Researcher: The binder, a nanobody, covers a largely nonpolar surface of helices and loops on protein-L-isoaspartate O-methyltransferase. Numbering runs sequentially along each chain, without an antibody scheme.

The target is: MTEPNFAAMRAAMVENQLRTSDVNDVRVIAAMAQVPREAFVPVTRQAMAYIDRPVPLADGRALNPPLATGRLLTEAAVRRGEKVLLVGAATGYTAALLAAMGAQVTAVDDAALLTPDGTSSVAPLAGVTLAPGTLAGGAPANGPYAVIIIDGAIEEVPGALVEQLGDGGRMATGLIDKGVTRLAIGRKSGDAFGLTHVADIEMVVLPGFARPKTFVF

The starting binder is: QVQLVETGGGLVQAGGSLRLSCAASGSTSRILSMGWFRQAPGKEREFVATILSFADNTYYADSVKGRFTISRDNGKNMVYLQMHSLKPEDTAIYYCAAARAGENPVRVFKIYWGQGTQVTVSS

Predicted complex (target, then binder):
């Protein structure tokens, strides 16, 4: 069986999906051209790594489509050296992109996904600190953050994450309402925090952000 | 599985230099970064330096910046630590580490460790 030419697939993703669809930050483009996305998906799904669809992972998780990741990072506008909280690290694809861009990354996900074999104190990628915990809880010990990236769609931004965002900081996230996912950018100025809808774009729903159900009397 | 073998340790006088090498073998295609950690007697293992496999980014502990340089040879699955201006405080067992993408179950990373090589810096 012939191995896929992942380098050619990655180059085609950049030229045909990203550059044509408002992924125009040169730092994001360079990172996505370098990072081997196929390494962050199950071996059985590597053929779909560069198709603009979610890639299923274990336990109901998935990687976002490449376009959604590219748009999310473009809107976040991360600069080299900035402190970034990544919520929903999954297999580490977006963490690797941020590391290639030179960010100081704290990556939050479930302990089962983030605890490296043989050590809990070792960052497996340079510039990435692993912070096992709840997605909604973030990583306050390493805060505040210049940028918070929620790598998927959520129903509502938790106050705990807004509290971890530094003054003048920004947040890039997906939002979901009535089955529609949207890319949104948030900004914090003093005590105020506001979100702006950027685009309707397919994004994976992250667990742990559902609103409590309310009985109507 | 990934196997890591370190070489280049030894005894050196303060102010001297050493070059450590680490060879990776086995399932190396999904290695995302390689690096060096060290452990002095009675202390916890500490980070020294790492390099990404897919980019030129390098990262160093503050205690070694300006004195140590990490580099790689992707064609040989090798990573190197060039150490200059060595101090007695650099005395430790130096471990190569590799972070590999998870497979099944899917995880962020899987860490492989070498056996370590002793570096001793005499006054």
């Amino acid at each position: 069986m012939t191995e896929p030419n992942f380098a050619a697939m990655r180059a085609a993703m950049v030229e045909n999906q990203l550059r044509t669809s408002d992924v125009n930050d040169v730092r994001v483009i360079a990172a996505m051209a370098q990072v081997p996305r196929e390494a962050f998906v199950p071996v059985t799904r590597q053929a779909m790594a560069y198709i603009d669809r979610p890639v299923p992972l274990a336990d109901g998780r998935a990687l976002n489509p490449p376009l959604a990741t590219g748009r999310l990072l473009t809107e976040a506008a991360v600069r080299r050296g900035e402190k970034v909280l990544l919520v929903g690290a999954a297999t580490g694809y977006t963490a690797a992109l941020l590391a290639a861009m030179g960010a100081q990354v704290t990556a939050v996900d479930d302990a089962a996904l983030l605890t490296p074999d043989g050590t809990s104190s070792v960052a497996p990628l340079a510039g990435v600190t692993l912070a096992p915990g709840t997605l909604a809880g973030g990583a306050p010990a390493n805060g505040p953050y210049a940028v918070i990236i929620i790598d998927g769609a959520i129903e509502e931004v938790p106050g705990a994450l807004v509290e971890q965002l530094g003054d003048g900081g920004r947040m890039a996230t997906g939002l979901i309402d009535k089955g529609v996912t949207r890319l949104a950018i948030g900004r914090k100025s003093g005590d105020a925090f506001g979100l702006t809808h950027v685009a309707d774009i397919e994004m994976v729903v992250l667990p742990g952000f559902a609103r409590p159900k309310t009985f109507v009397f | 599985q990934v196997q890591l073998v370190e070489t280049g340790g030894g005894l050196v006088q303060a102010g001297g230099s050493l070059r450590l090498s680490c060879a990776a073998s086995g399932s190396t295609s999904r290695i995302l970064s390689m690096g060096w950690f060290r452990q002095a007697p009675g202390k916890e293992r500490e980070f020294v330096a790492t390099i990404l496999s897919f980019a030129d980014n390098t990262y160093y502990a503050d205690s070694v910046k300006g004195r140590f340089t990490i580099s790689r040879d992707n064609g040989k699955n090798m990573v190197y630590l060039q150490m200059h201006s060595l101090k007695p405080e650099d005395t430790a067992i130096y471990y190569c580490a590799a972070a590999r993408a998870g497979e099944n179950p899917v995880r962020v990373f899987k860490i492989y460790w070498g056996q370590g090589t002793q570096v001793t810096v005499s006054s």

Modeller: All structures and binding effects here are computed, and none is measured. Initially, CDR1 lies by target A39 and F40, CDR2 spans target V35, A96, A99 and A126, and CDR3 reaches target T91, L113 and P124.

Researcher: In CDR2, N57 hydrogen-bonds to the target's A99 backbone and touches its A100. In CDR3, I111 rests on target P124. If N57->K and I111->L were made, would binding suffer?

Modeller: Yes, predicted binding would suffer. L111 keeps its contact, but K57 loses the hydrogen bond and brings a positive charge near target R80, a plausible penalty. The starting binder remains the working design.

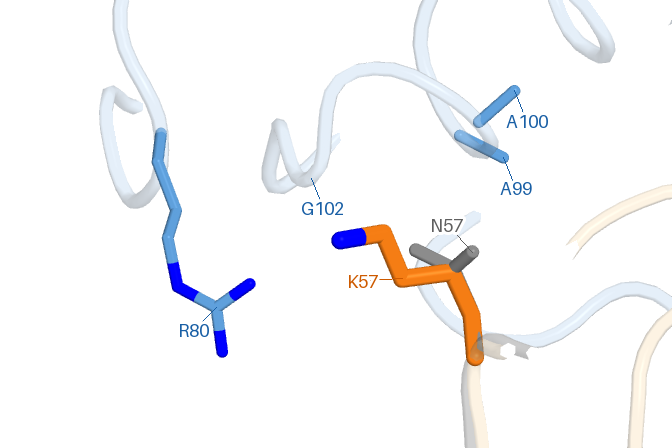
N57->K near target R80, A99 and A100, with the old side chain gray, the new one orange and target residues blue. The close-ups each come from a single predicted structure, whose polar contacts are dashed; only those that persist from model to model count as bonds in the text.

Researcher: In CDR3, G102 has no steady partner, while V108 sits against target T91, L113 and L114. Tell me whether G102->P with V108->W affects binding.

Modeller: It seems to: predicted binding improves, and this becomes the working design. W108 keeps a backbone hydrogen bond with target L113 and reaches further, to target A89 through G92, A95, V128 and L130. Binder E103 gains a backbone bond with target V43. The indole probably fills space that valine leaves empty, though P102, still without a partner, may help by stiffening the loop.

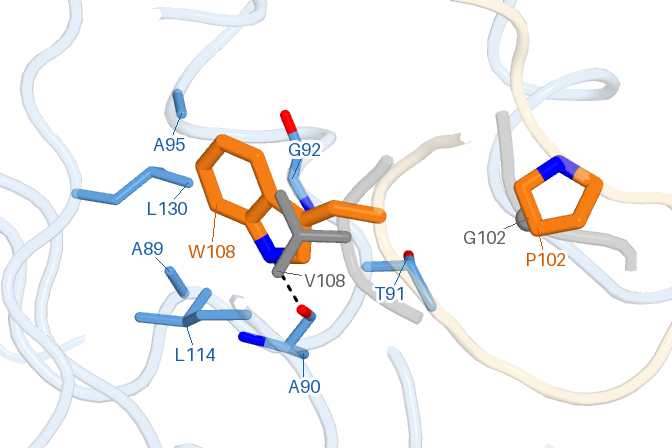
V108->W and G102->P, with target A89 through G92, A95, L114 and L130.

Researcher: Now CDR3's V106 touches target A58, W108 fills that pocket, and I111 has no steady contact. Would you be able to tell me whether V106->W, W108->Y and I111->Y damage the interface?

Modeller: Yes, modelled binding likely suffers, so none is kept. W106 adds target D59, R61 and L113, and Y111 reaches target T119 and P124. But Y108 loses target A95, A107 and V128, suggesting that poorer filling of the pocket outweighs contacts added outside it.

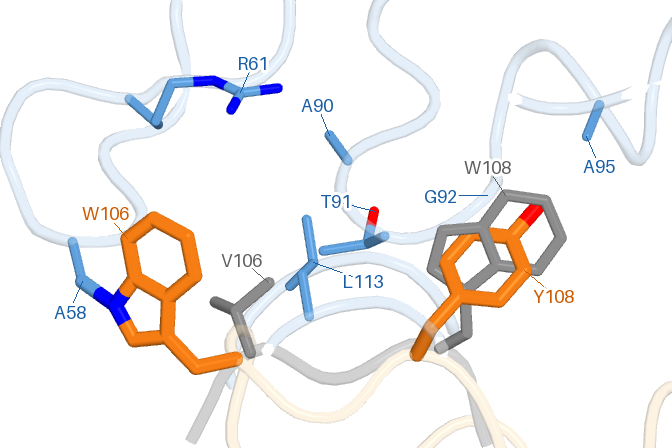
W108->Y and V106->W, with target A58, R61, T91, A95 and L113.

Researcher: In CDR1, R30 hydrogen-bonds to the target backbone at E38, A39 and V41, and S33 at P124. CDR2's L52 lies on target A99, L125 and A126. Explain whether R30->M, S33->I and L52->I gain or lose affinity.

Modeller: The design loses a great deal of predicted affinity and is set aside. M30 and I33 still touch the target, but their nonpolar side chains cannot make those hydrogen bonds. I52 retains only target A126. Any of these losses could matter.

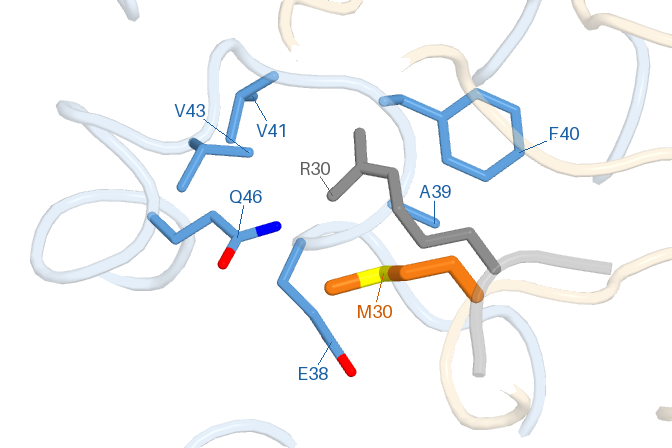
R30->M beside target E38, A39, F40 and V41.

Researcher: CDR1's L32 nestles against target F40 and L125, and CDR2's A55 grazes target Q34 and A100. Is L32->Q with A55->L an upgrade?

Modeller: No, a large predicted downgrade, and it is dropped. No reliable pose emerges, so there are no new contacts to read. Glutamine may suit that greasy patch poorly, or leucine may crowd position 55.

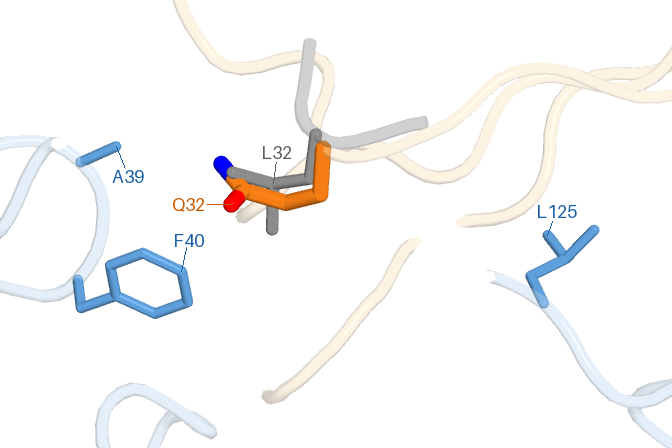
L32->Q with target A39, F40 and L125.

Researcher: N57 now bonds to the backbone of target A99 and A100, and CDR3's F109 covers target P124 and L130. If N57->K and F109->L were made, would binding suffer?

Modeller: Yes, it is expected to, and the working design stands. L109 trades target L130 for L125, and K57 again touches target A100 without hydrogen bonding. Asparagine's short amide probably fits this backbone better, though lysine never appears alone.

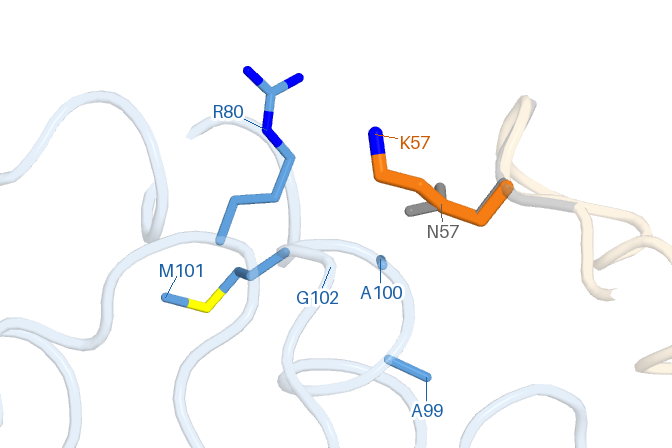
N57->K beside target R80, A99 and A100.

Researcher: R30 and S33 bond to target backbone, while CDR2's F54 lies on target V35, P36 and A96. Tell me whether R30->N, S33->A and F54->P affect binding.

Modeller: They seem to: predicted binding weakens sharply, and all are discarded. The binder has no dependable placement. Losing arginine's reach, serine's hydroxyl and an aromatic ring together may remove too much support, and proline could also distort CDR2.

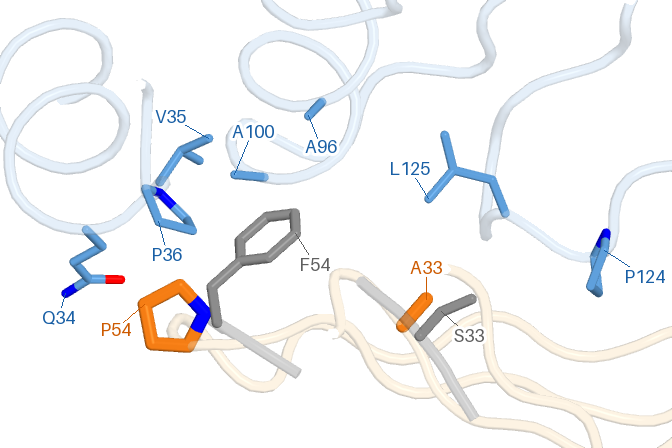
F54->P and S33->A, with target V35, P36, A96 and P124.

Researcher: With F54 on that same patch and A55 just brushing target Q34 and A100, can you tell me whether F54->N and A55->K damage the interface?

Modeller: Yes, binding likely suffers badly in the prediction, so neither stays. Again the pose is uncertain. A small polar amide would cover target V35 and P36 poorly, but the lysine could share the blame.

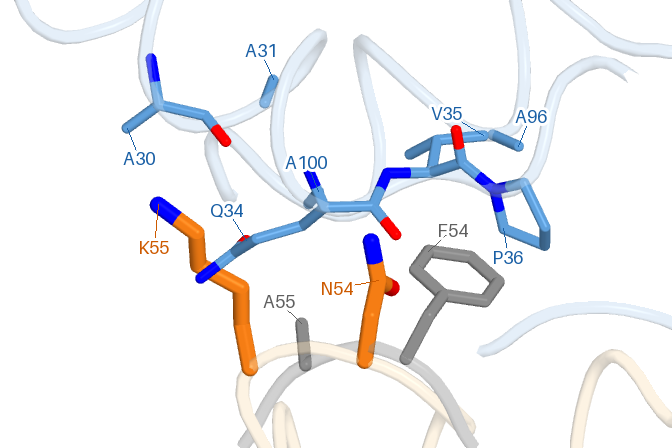
F54->N and A55->K overlaid on the earlier pose, near target Q34, V35, P36 and A96.

Researcher: L32 contacts target F40 and L125, S33 bonds to target P124, and CDR3's A101 touches target A39. Explain whether L32->V, S33->A and A101->G gain or lose affinity.

Modeller: They lose predicted affinity and are not carried forward. V32 keeps only target F40, A33 touches target L125 but makes no hydrogen bond, and G101 hardly reaches target A39. Binder R30 and E103 each lose a bond too. Trimming these side chains together may loosen the fit, despite new contacts from binder P102.

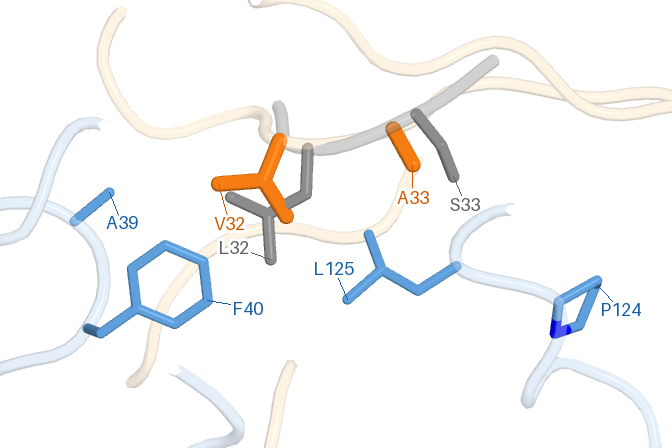
L32->V and S33->A, with target A39, F40, P124 and L125.

Researcher: S33 has its bond to target P124, and F109 rests on target P124 and L130. Is S33->G with F109->P an upgrade?

Modeller: Yes, a predicted upgrade, and the new working design. G33 only skims target P124 and L125, and P109 skims target T91. Binder T50 gains target P124, and binder V106 gains target F40 and V41, yet several hydrogen bonds disappear. The contacts don't explain the gain well; the loops may settle differently. Evidently the serine's bond is dispensable in this combination.

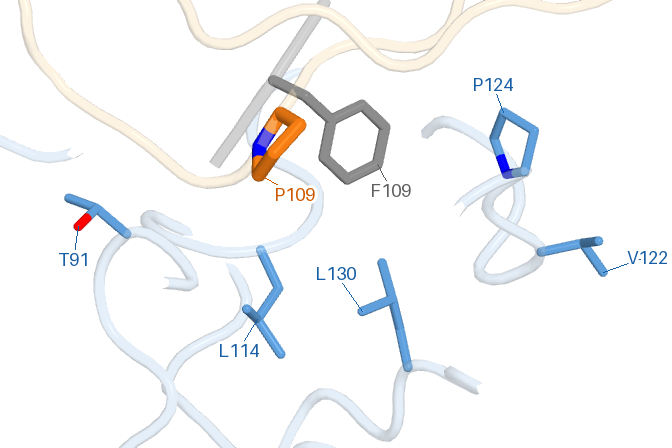
F109->P with target T91, P124 and L130.

Researcher: CDR2's Y59 leans on target A126. In CDR3, P105 has no steady partner, and V106 touches target F40, V41, P42 and T91. If Y59->Q, P105->V and V106->G were made, would binding suffer?

Modeller: No, predicted binding would actually improve, and all three join the working design. Q59 keeps target A126 and hydrogen-bonds to the target's G127 backbone. V105 and G106 make only glancing contacts, while binder R30 and E103 regain their bonds to target V41 and V43. Both the new amide and a more flexible CDR3 could contribute.

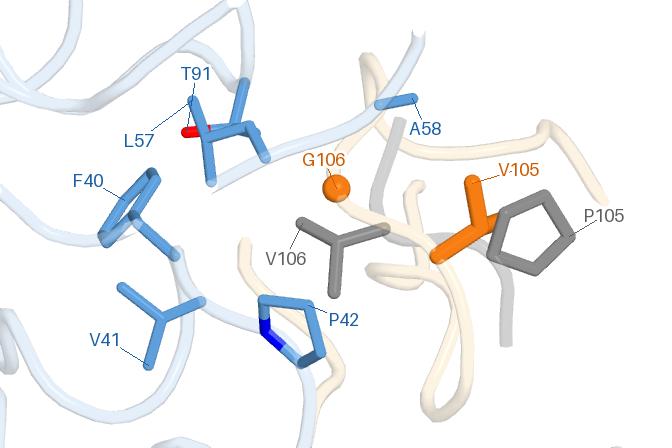
V106->G and P105->V, with target F40, V41, P42, A58 and T91.

Researcher: CDR2's T58 scarcely meets target A126. CDR3's R107 lies along target A58 and L113 and forms a salt bridge with target D59. Tell me whether T58->V with R107->Y affects binding.

Modeller: It doesn't appear to in the prediction, so the working design is unchanged. V58 stays peripheral. Y107 gives up the salt bridge, keeps the other contacts and adds target P116, so extra packing may offset the lost charge pair.

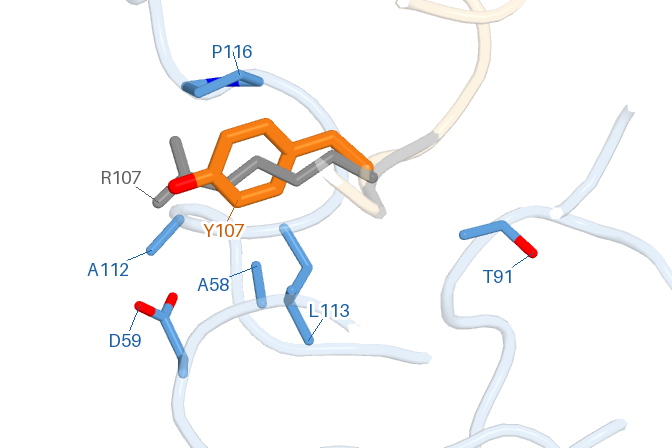
R107->Y with target A58, D59, L113 and P116.

Researcher: R30 bonds to the backbone of target A39 and V41, and L32 touches target F40. Could you tell me whether R30->L and L32->Q damage the interface?

Modeller: Yes, computed binding likely suffers, and both are left behind. L30 touches target A39 and V43 without hydrogen bonding. Q32 stays on target F40 and bonds to the target's A39 backbone, so glutamine can be accommodated, but it apparently doesn't make up for the arginine.

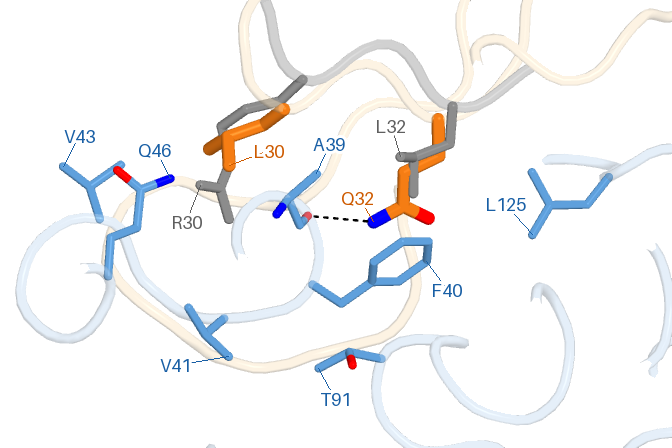
R30->L and L32->Q, with target A39, F40, V41 and V43.

Researcher: L52 sits on target A99, L125 and A126, while G106 lightly brushes target P42, A58 and their surroundings. Explain whether L52->T with G106->I gains or loses affinity.

Modeller: It loses much of its predicted affinity and is not kept. I106 settles on target A58 and L113, but T52 has no lasting contact. As with isoleucine earlier, a side chain branched near the backbone seems to lack leucine's reach, though bulk at 106 may also cost something.

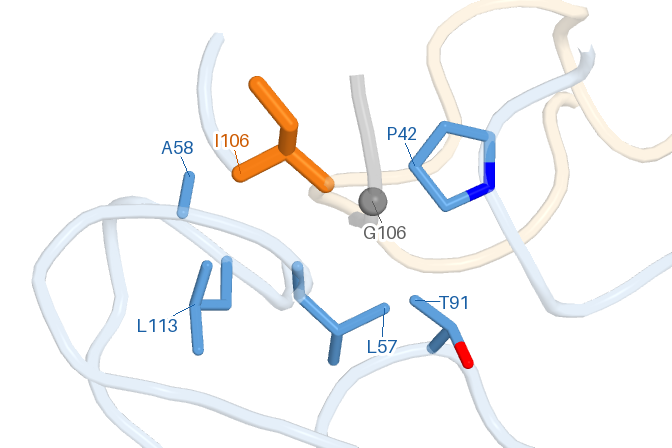
G106->I with target P42, A58, T91 and L113.

Researcher: L32 is on target F40, A55 is just touching target Q34, and W108 occupies its pocket. Is the combination of L32->E, A55->D and W108->F an upgrade?

Modeller: No, a steep predicted downgrade with no trustworthy pose, so we keep the working design. Carboxylates are costly to bury against nonpolar surface, and phenylalanine may underfill the pocket. These effects can't be separated.

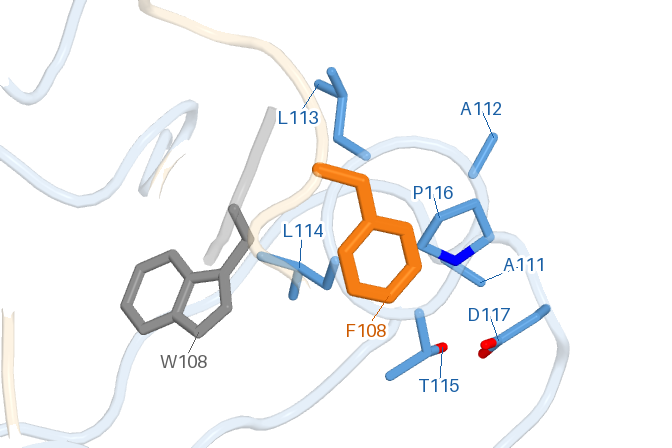
W108->F overlaid on the earlier pose, near target A112, L113 and L114.

Researcher: CDR2's T50 touches target A126, and G106 has only its light contacts. If T50->R and G106->R were made, would binding suffer?

Modeller: Yes, heavily, by the prediction, and neither is retained. R50 bonds to the target's P124 backbone and R106 touches target A58. However, binder L52 loses target L125, N57 loses target A100, and Q59 loses its hydrogen bond. The long charged side chains may push CDR2 out of its fit.

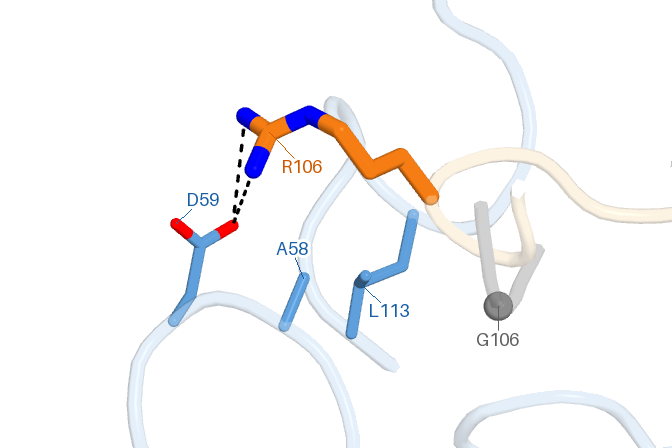
G106->R with target A58, D59 and L113, the old binder overlaid on the new pose.

Researcher: T50 meets target A126, F54 covers target V35, P36 and A96, and the binder's A99, in CDR3, touches target P124. Tell me whether T50->E, F54->N and A99->S affect binding.

Modeller: They seem to: predicted binding weakens greatly, and the design is dropped. No convincing pose forms. Each mutation adds polarity at a nonpolar contact, which probably matters, although none is isolated.

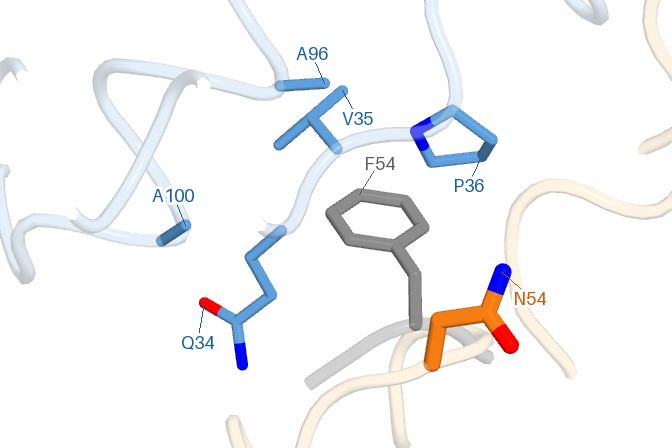
F54->N overlaid on the earlier pose, with target V35, P36 and A96.

Researcher: F54 holds that patch, and R107 pairs with target D59. Can you tell me whether F54->Y and R107->Y damage the interface?

Modeller: Yes, predicted binding likely suffers, so the working design stays. Y54 keeps the packing and bonds to the target's A96 backbone, but the main-chain bond from position 54 to target Q34 is gone. Y107 loses the salt bridge. Its earlier tolerance points toward Y54, though this time it also misses target P116.

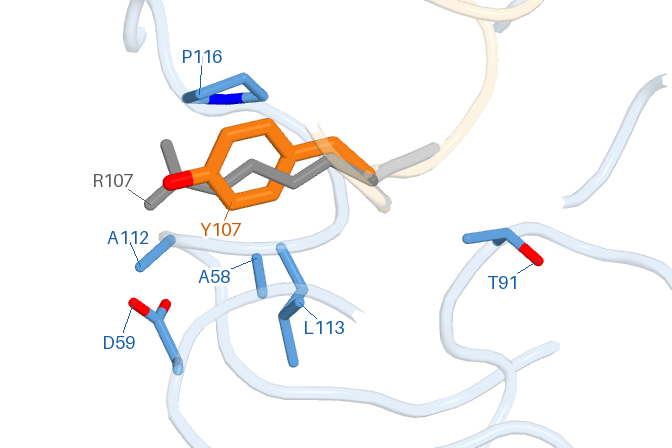
R107->Y with target A58, D59, L113 and P116.

Researcher: Which design is best overall?

Modeller: The one carrying S33->G, Y59->Q, G102->P, P105->V, V106->G, V108->W and F109->P. It is predicted to bind far better than the start, with a confidently modelled interface.

Its sequence is: QVQLVETGGGLVQAGGSLRLSCAASGSTSRILGMGWFRQAPGKEREFVATILSFADNTQYADSVKGRFTISRDNGKNMVYLQMHSLKPEDTAIYYCAAARAPENVGRWPKIYWGQGTQVTVSS

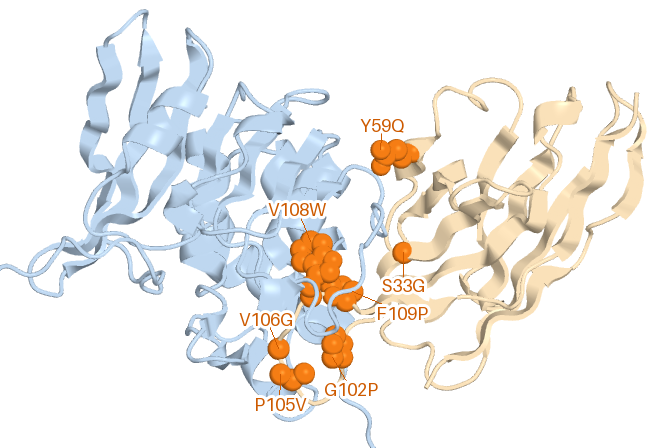
The final complex, with the target pale blue, the binder pale orange and side chains that differ from the start as orange spheres.

Researcher: What does this target want from a binder?

Modeller: The predictions favor tryptophan at binder position 108, filling the pocket around target T91, A95, V128 and L130. They favor nonpolar binder residues L32 on target F40, L52 on target L125 and A126, and F54 on target V35 and P36. Polar groups do well reaching exposed target backbone: binder R30 to A39 and V41, N57 to A99, and Q59 to G127. Glycine at binder 33 and 106 and proline at 102 and 109 fit the best design, while the salt bridge from 107 looks negotiable.

Since the mutations come in groups, the warnings are inferences. On the binder, the predictions argue against smaller rings at 108, charge at 50, lysine at 57, larger residues at 55 or 106, and giving up R30, L52 or F54.